# Swap by swap: a nanobody against a CRM domain protein

The target is a CRM domain-containing protein from Bacillota.

Target sequence: MLNNQDKKYLRGLAQEQSALIQIGKAGLSVNLYESIDLALEAHELIKVSLLKTAPIDAREAAIECAANTHSEVVHIVGRTFVLYRRSKENKLGLKK

Starting nanobody, numbered sequentially: QVQLQESGGGLVQAGGSLRLSCTTSGFTFSTFAISWFRQAPGEEREFVGAILGRTGFIDYADSVKGRFTISRDNAKNTFYLQMNSLKTEDTAVYYCARLGMPYSNPGERVWGQGTQVTVSS

The predicted pose of the binder on its target:
């Protein structure tokens, strides 16, 4: 579980990232969760954006994606949210 | 068997308060999320707020921020939605739902039966 210092650090890193994954008119799906799971293992920190066609609120999407991928919500701003999950390699080096 | 049961709905005057409860069984909350939704007649089901089990992260829809508060009592497997400063627009059936996986069933949602909240002017 992230402490406040880690969340602040991760929020700073995410500012420079572009959205790796987009949610479109299909909304939330098994394929989306699989894509998020792979991206989290590869990058640990990912930004997800909702296209205007997405049929779901950004806060709802962030919570449901985090629950379904066992990740943490770092930040939600407008139509984007940032997820974090420690990978086997611990690439970002955060403490447990 | 996974079950969610809402209670605490009723009739209340505008400006008043109600506390809804969602009693859960058949799963371990720490690996899921509990969300509150509402649905007014003729409308689509609307997100109200949620709490993520693993981290305790909570967020709300803009329409209810500052008026509604989610909390939990781990000993009773119960989640609360404290609704203050109620408006007639808050009139709806309120549902709690379990969100999240096990890996074999990603995206599964389990719904309660709902509890009616009616806000009169």
């Amino acid at each position: 579980m992230l402490n406040n210092q880690d969340k602040k650090y991760l929020r700073g890193l995410a500012q420079e990232q572009s959205a790796l994954i987009q949610i479109g008119k299909a909304g939330l799906s098994v394929n989306l969760y699989e894509s998020i799971d792979l991206a989290l293992e590869a990058h640990e920190l990912i930004k997800v954006s909702l296209l205007k066609t997405a049929p779901i609120d950004a806060r709802e999407a962030a919570i449901e994606c985090a629950a379904n991928t066992h990740s943490e919500v770092v930040h939600i701003v407008g139509r984007t949210f940032v997820l974090y999950r420690r990978s086997k390699e611990n690439k970002l080096g955060l403490k447990k | 068997q996974v079950q969610l049961q809402e209670s605490g709905g009723g009739l209340v005057q505008a400006g008043g308060s109600l506390r809804l409860s969602c009693t859960t069984s058949g799963f371990t909350f720490s690996t899921f999320a509990i969300s509150w939704f509402r649905q007014a007649p003729g409308e689509e089901r609307e997100f109200v707020g949620a709490i993520l089990g693993r981290t305790g992260f909570i967020d709300y829809a803009d329409s209810v921020k500052g008026r509604f508060t989610i909390s939990r009592d781990n000993a009773k497997n119960t989640f609360y939605l404290q609704m203050n400063s109620l408006k007639t627009e808050d009139t709806a059936v309120y549902y709690c739902a379990r969100l999240g996986m096990p890996y074999s069933n990603p995206g599964e949602r389990v719904w309660g039966q709902g509890t009616q909240v009616t806000v009169s002017s």

Every structure and binding outcome here is a computed prediction, not a measurement.

## p.Leu52Glu + p.Gly107Ser

The p.Leu52Glu + p.Gly107Ser mutant is predicted to be a better binder than the starting design. In the nanobody's CDR2 loop, Leu52 rests on the target's helical Ala66 and Ala67, while Glu52 lies against Ile63 and Ala67. In CDR3, Gly107 has a backbone hydrogen bond to target Asn68, but Ser107 finds no steady partner.

Elsewhere, binder Phe47 gains target Asp57 and binder Pro106 gains target Leu28, while salt bridges to Arg59 and Glu64 and a further bond to Asn68 disappear. This mixed exchange does not clearly explain the gain. Both swaps carry forward into the reference, the best design so far.

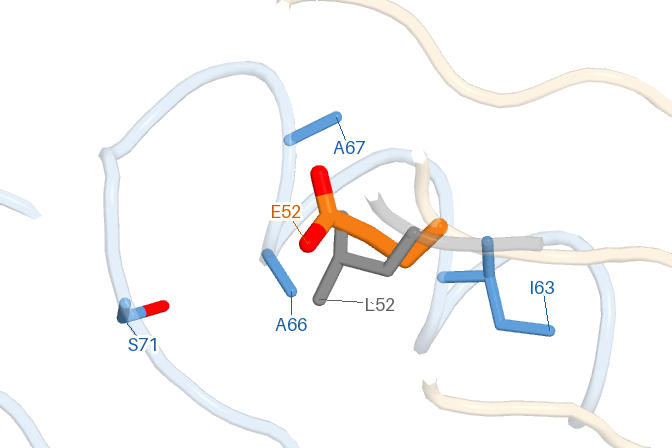
The p.Leu52Glu swap near target Ile63, Ala66 and Ala67, with the old side chain gray, the new one orange and target residues blue. Only one of the repeated predictions is pictured each time, with dashes for its possible hydrogen bonds; the text counts only contacts that most of the models share.

## p.Arg54Gly

With p.Arg54Gly in place, predicted binding is far weaker than for the reference. Arg54 in CDR2 leans on target His70 and hydrogen-bonds to the backbone of target Ser71. Glycine has no side chain for either job and may also loosen the loop. The mutant cannot be placed reliably on the target, so Arg54 stays.

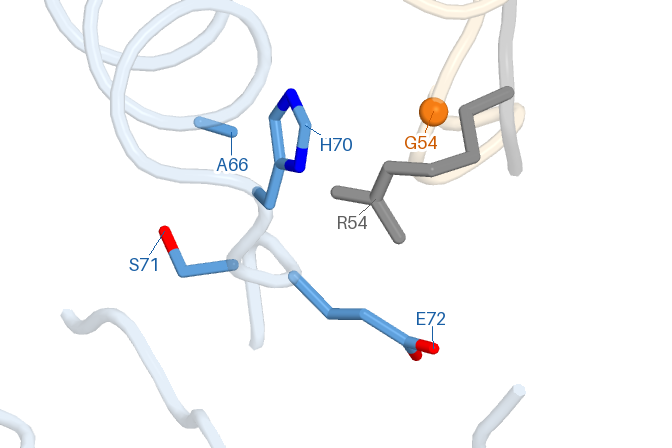
The p.Arg54Gly swap, overlaid on the reference pose near target His70 and Ser71.

## p.Tyr103Asp + p.Ser104Asp + p.Pro106Ser

Between the reference and p.Tyr103Asp + p.Ser104Asp + p.Pro106Ser, the better predicted binder is the reference. In CDR3, Tyr103 grazes target Asn68, Ser104 brushes target Val30 and Tyr33, and Pro106 sits against target Leu28 and Tyr33. Afterward, these positions manage only a faint touch from Asp103 to target Val30. Losing proline's nonpolar contact is a plausible cost, though the added negative charges could also matter.

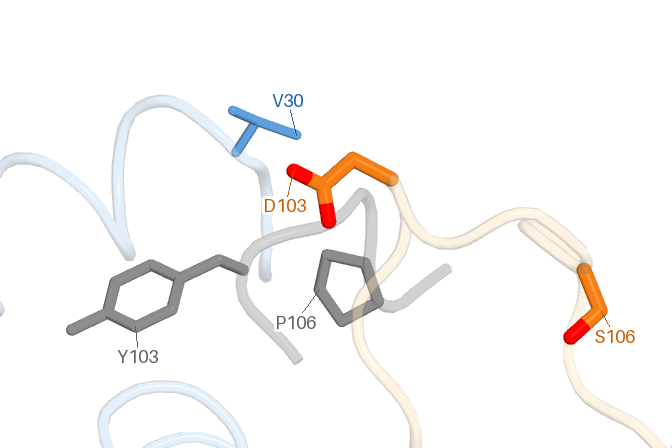
The p.Tyr103Asp and p.Pro106Ser swaps with target Val30, the old binder overlaid on the new pose.

## p.Thr55Phe + p.Leu99Asn

On this prediction, p.Thr55Phe + p.Leu99Asn would make binding much weaker. In the reference, CDR2's Thr55 meets target Met1 and Glu72, and CDR3's Leu99 lies along target Glu60 and Glu64. The mutant has no dependable binding arrangement. A phenyl ring may crowd threonine's spot, or asparagine may cover the glutamates' carbon stems poorly, but the two effects cannot be separated.

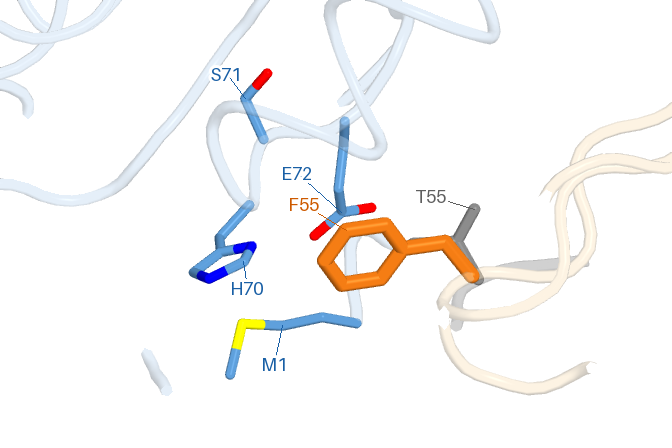
The p.Thr55Phe swap beside target Met1, His70, Ser71 and Glu72.

## p.Arg54Ser

For p.Arg54Ser, the computed binding verdict is strongly unfavorable, and the nanobody's placement becomes uncertain. Serine can form hydrogen bonds, but it is probably too short to reach the target's Ser71 backbone while covering His70. Together with the glycine result, this suggests that arginine's reach matters.

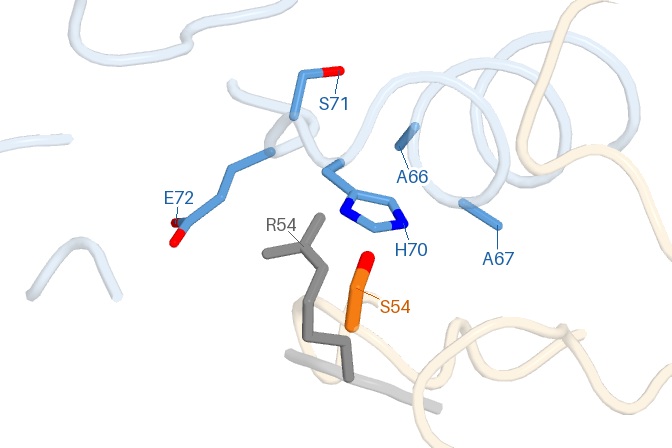
The p.Arg54Ser swap, overlaid on the reference pose near target His70 and Ser71.

## p.Glu52Asn + p.Tyr103Asp

The p.Glu52Asn + p.Tyr103Asp mutant is predicted to perform far worse than the reference, with no trustworthy complex to inspect. Asparagine shortens and neutralizes the side chain that meets target Ile63 and Ala67, while aspartate replaces a ring that only skims target Asn68. Position 52 has more contact to lose, but Asp103 also appears in an earlier losing mutant, so either could be responsible.

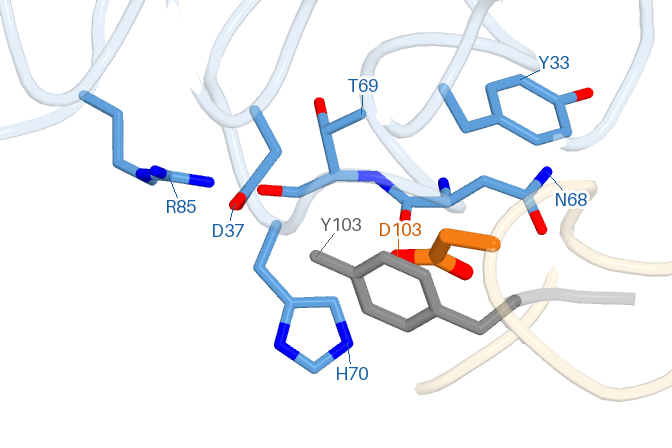
The p.Tyr103Asp swap, overlaid on the reference pose near target Tyr33, Asp37 and Asn68.

## p.Arg54Lys + p.Thr55Leu + p.Phe57Met

The p.Arg54Lys + p.Thr55Leu + p.Phe57Met mutant is modelled as a much worse binder than the reference, and its position is unresolved. All three CDR2 residues normally touch target strands: Arg54 at Ser71, Thr55 at Glu72, and Phe57 at a hydrophobic patch where Val73 and Ile76 join helical Ile63. Lysine keeps the charge and methionine the oily character, so shape may matter here, although no single swap can be blamed.

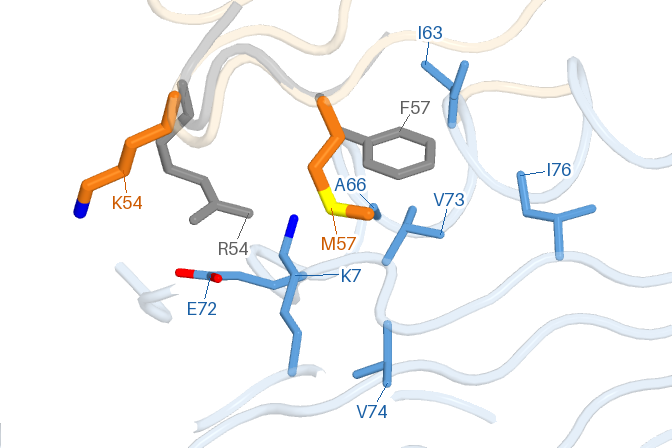
The p.Phe57Met and p.Arg54Lys swaps, overlaid on the reference pose near target Ile63, Glu72, Val73 and Ile76.

## p.Arg54Ser + p.Tyr103Lys

With p.Arg54Ser + p.Tyr103Lys, binding is expected to be far weaker than for the reference. No convincing complex forms. The binder again gives up the arginine that holds target His70 and Ser71, a change that is already very costly alone. Putting lysine at the light CDR3 contact with target Asn68 does not rescue it.

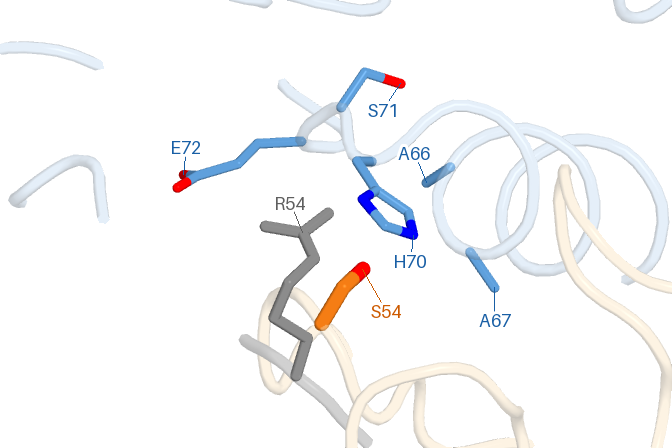
The p.Arg54Ser swap, overlaid on the reference pose beside target Ala66, His70 and Ser71.

## p.Gly100Asp + p.Tyr103His + p.Asn105Gly

Between the reference and p.Gly100Asp + p.Tyr103His + p.Asn105Gly, the better predicted binder is the mutant. The swapped CDR3 residues touch little themselves. Position 100 loses a faint contact with target Glu64, position 103 shifts its light touch from target Asn68 to Val30, and Gly105 brushes target Ser29 and Val30 where asparagine had no steady partner.

Firmer contacts appear elsewhere: binder Ala33 settles against target Ile63 and Glu64, and binder Met101 reaches target Tyr33, although binder Pro106 leaves target Leu28. The loop may be reseating, perhaps helped by glycine's flexibility. All three swaps enter the reference together.

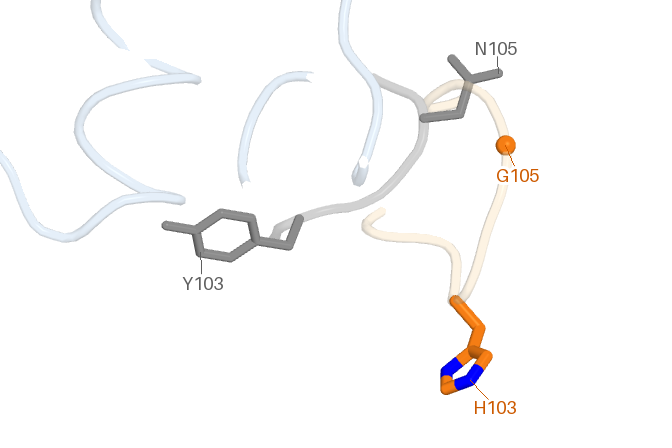
The p.Tyr103His and p.Asn105Gly swaps, with the old binder overlaid on the new pose.

## p.Ser107Ile

As modelled, p.Ser107Ile would weaken binding greatly. In the current reference, CDR3's Ser107 nestles against target Leu28, and their backbones share a hydrogen bond. Ile107 loses both interactions and touches target Ser29 instead. Isoleucine branches right beside the backbone, which may keep the two chains from pairing.

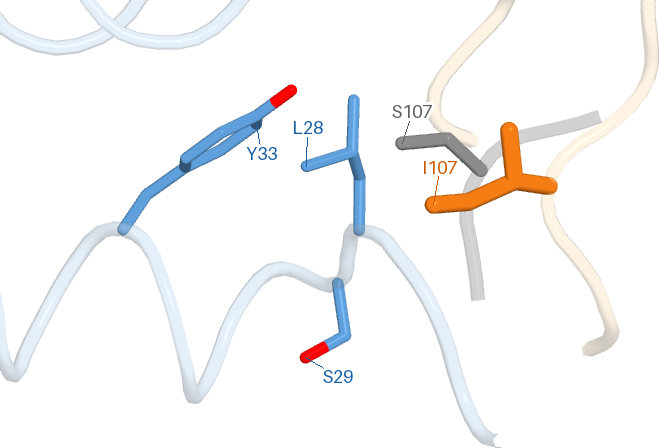
The p.Ser107Ile swap beside target Leu28, Ser29 and Tyr33.

## p.Glu52Met

For p.Glu52Met, the predicted effect on binding is sharply unfavorable, and the mutant has no reliable placement. Methionine might seem a natural match for target Ile63 and Ala67, the nonpolar residues under binder Glu52. The glutamate's charged end may contribute something beyond packing, but the contacts do not show what.

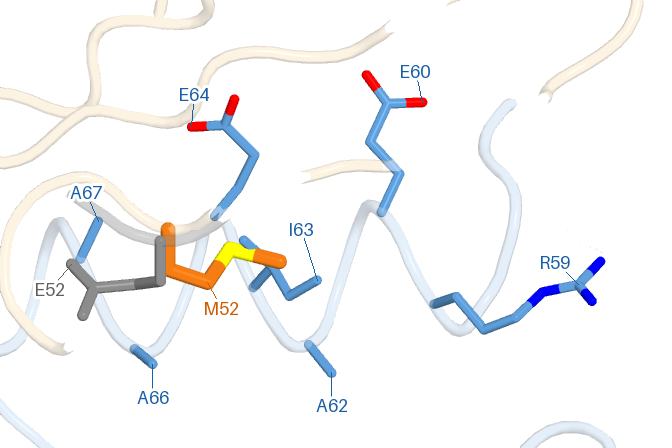
The p.Glu52Met swap, overlaid on the reference pose near target Ile63 and Ala67.

## p.Ser35Tyr + p.Phe57His

Against the target, p.Ser35Tyr + p.Phe57His is predicted to fare far worse than the reference, leaving the binding geometry in doubt. Ser35 in CDR1 only just reaches target Glu60, and a bulky tyrosine may not fit there. Histidine keeps a ring at position 57 but offers a smaller, more polar one to target Ile63, Val73 and Ile76. Either change could hurt.

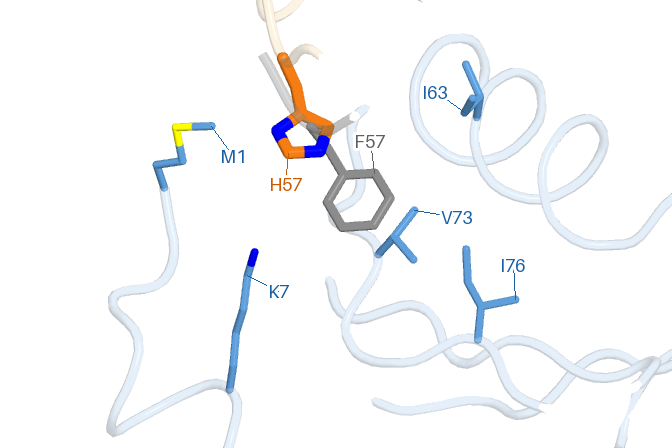
The p.Phe57His swap beside target Ile63, Val73 and Ile76.

## p.Phe57Leu + p.Ser104Lys

The p.Phe57Leu + p.Ser104Lys mutant is computed to be a far poorer binder than the reference, without a settled position on the target. Binder Ser104 has no steady contact to lose, so suspicion falls on position 57, where leucine may cover the target's hydrophobic patch less fully than a flat ring. An effect of the new CDR3 charge remains possible.

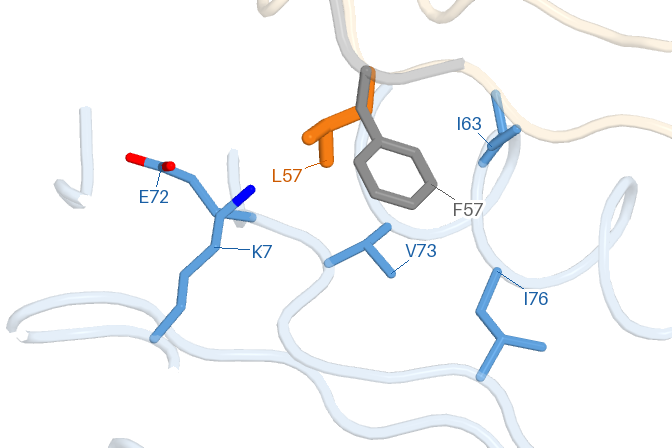
The p.Phe57Leu swap, overlaid on the reference pose near target Ile63, Val73 and Ile76.

## p.Phe57Ile + p.Pro102Trp

With p.Phe57Ile + p.Pro102Trp in place, modelled binding is much weaker than for the reference, and the complex is too uncertain to read. Isoleucine removes the ring from the same patch, while tryptophan replaces a CDR3 proline that grazes target Val30 and may shape the loop. Each replacement of binder Phe57 accompanies a large loss, though always alongside another swap.

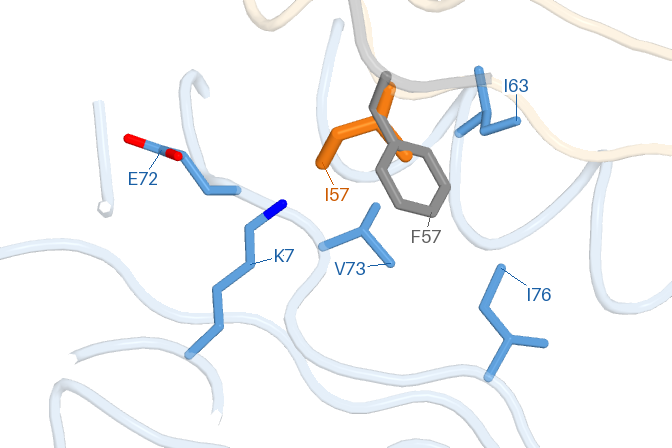
The p.Phe57Ile swap, overlaid on the reference pose near target Ile63, Val73 and Ile76.

## p.Glu52Asp + p.Ser107Leu

Between the reference and p.Glu52Asp + p.Ser107Leu, neither is predicted to bind better. The shorter Asp52 keeps target Ala67 but loses Ile63. Nearby, binder Arg54 gains a hydrogen bond to the target's Ala66 backbone, and binder Thr55 leaves target Glu72.

Leu107 preserves the packing and backbone bond with target Leu28 and adds Ser29 and Tyr33. Leucine branches farther from the backbone than isoleucine, which may explain the contrast between them. Gains and losses could be cancelling, and the reference stays.

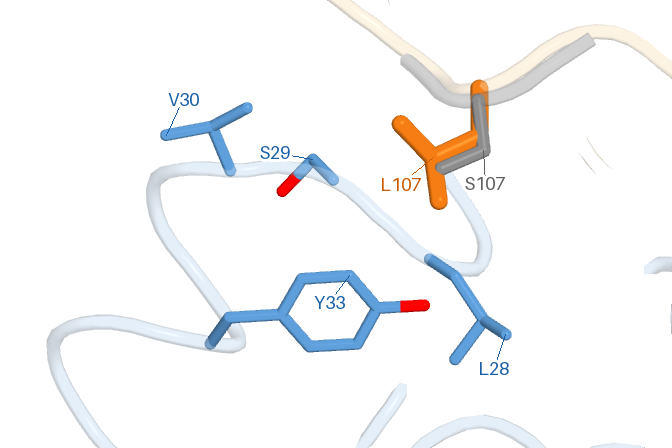
The p.Ser107Leu swap beside target Leu28, Ser29, Val30 and Tyr33.

## p.Leu99Arg

On this prediction, p.Leu99Arg would make binding stronger. In CDR3, Leu99 rests against target Glu64. Arg99 keeps that contact, reaches target Leu28 and forms a salt bridge with target Glu60. Arginine seems well suited to this acidic helix face, with a long stem for packing and a positive tip for pairing.

Binder Gly105 also gains a backbone-to-backbone hydrogen bond with target Val30, while binder Met101 leaves target Tyr33. This mutant becomes the reference.

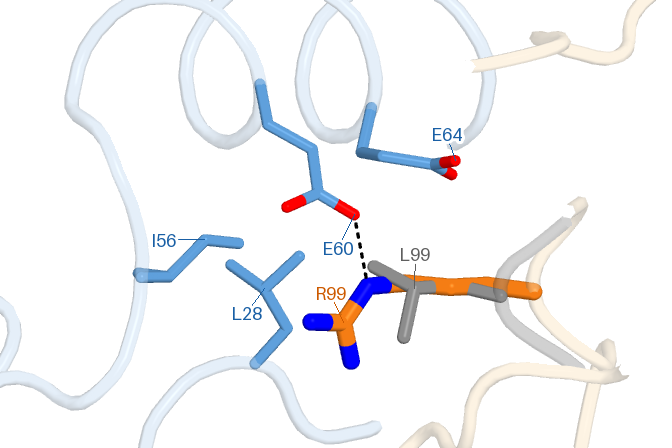
The p.Leu99Arg swap among target Leu28, Ile56, Glu60 and Glu64.

## p.Glu52Phe + p.Arg109Lys

For p.Glu52Phe + p.Arg109Lys, the modelled binding verdict is heavily unfavorable, with no credible placement. Phenylalanine puts an uncharged, bulky ring where Glu52 meets target Ile63 and Ala67, recalling the methionine mutant. In CDR3, lysine retains Arg109's charge but may not reproduce its salt bridge to target Glu60. Each swap's share of the loss is unknown.

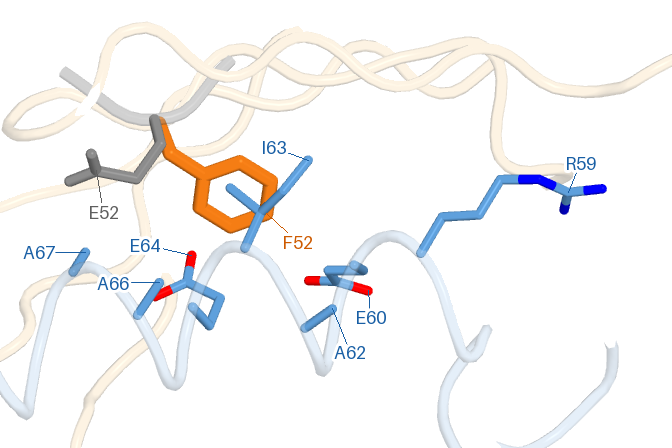
The p.Glu52Phe swap, overlaid on the reference pose near target Ile63 and Ala67.

## p.Met101Thr

The p.Met101Thr mutant is predicted to perform on par with the reference. CDR3's Met101 lies against target Asn68, whereas Thr101 meets target Ser29, Val30 and Tyr33. Meanwhile, the backbone bond between binder Gly105 and target Val30 disappears, possibly offsetting the new packing. Met101 stays.

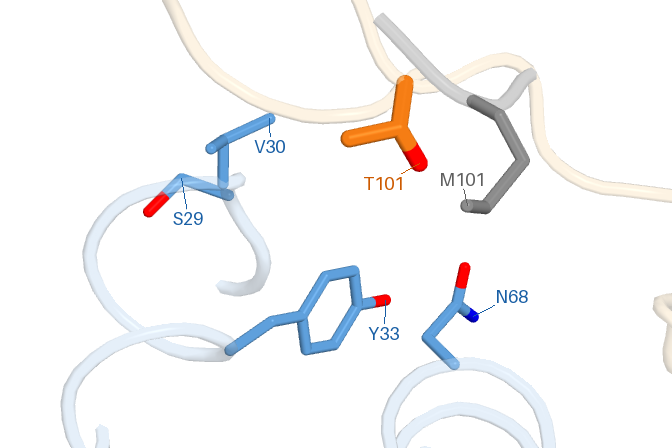
The p.Met101Thr swap beside target Ser29, Val30, Tyr33 and Asn68.

## p.Glu52Asp + p.Arg99Leu

The p.Glu52Asp + p.Arg99Leu mutant is expected to be a worse binder than the reference. Leu99 still touches target Leu28 and Glu64 but cannot form the Glu60 salt bridge, and binder Gly105 loses its bond to target Val30. Asp52 again gives up target Ile63, as binder Thr55 does target Glu72.

New contacts from binder Arg54 to target Ala66 and Ala67, and from binder Met101 to target Val30, apparently fall short. The result fits the benefit of Arg99 on its own, though Asp52 may contribute. Neither swap is kept.

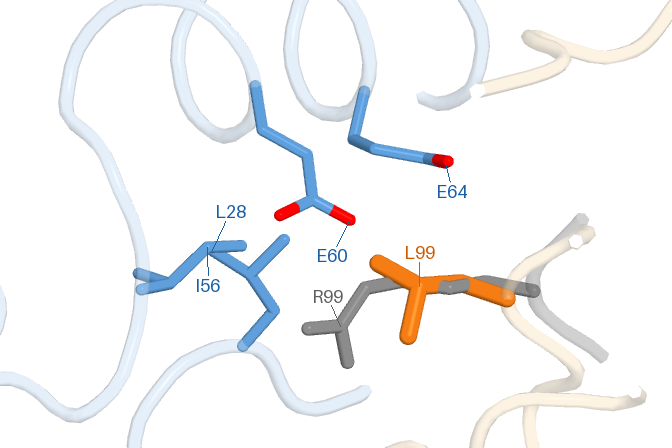
The p.Arg99Leu swap among target Leu28, Ile56, Glu60 and Glu64.

## What this target wants from a binder

The best design carries p.Leu52Glu + p.Leu99Arg + p.Gly100Asp + p.Tyr103His + p.Asn105Gly + p.Gly107Ser. It is predicted to bind far better than the start, with a confidently modelled interface.

Final sequence: QVQLQESGGGLVQAGGSLRLSCTTSGFTFSTFAISWFRQAPGEEREFVGAIEGRTGFIDYADSVKGRFTISRDNAKNTFYLQMNSLKTEDTAVYYCARRDMPHSGPSERVWGQGTQVTVSS

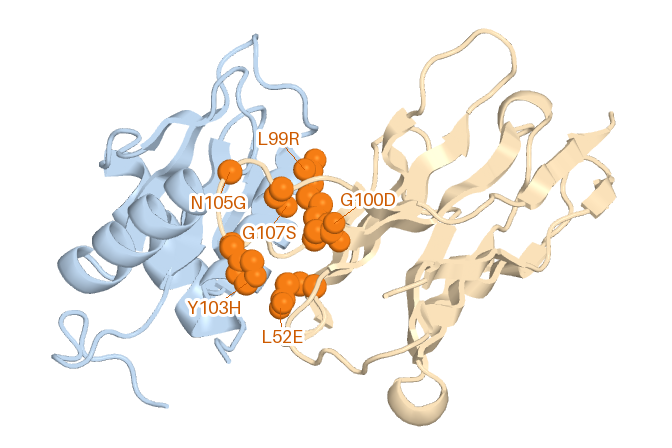
The whole final complex, with the target pale blue, the binder pale orange and side chains that differ from the start as orange spheres.

In CDR2, the predictions favor Arg54 against target His70 and Ser71, and Glu52 over target Ile63 and Ala67. They also favor an aromatic Phe57 on target Ile63, Val73 and Ile76 and a compact Thr55 beside target Met1 and Glu72, although that evidence comes from combined swaps.

Along the target's helix, they favor complementary charge: binder Arg99 and Arg109 pair with Glu60, and binder Asp62 with Arg59, while framework Phe37 and Phe47 supply packing. At the target's Leu28 to Val30 stretch, they favor a CDR3 that can pair backbones, with glycine at 105 and serine, or possibly leucine, at 107.

The clearest things to avoid are small residues at binder position 54, methionine at 52 and isoleucine at 107, each sharply damaging to predicted binding on its own. Replacing Phe57 looks risky too, and extra packing may bring no gain when it costs a backbone hydrogen bond.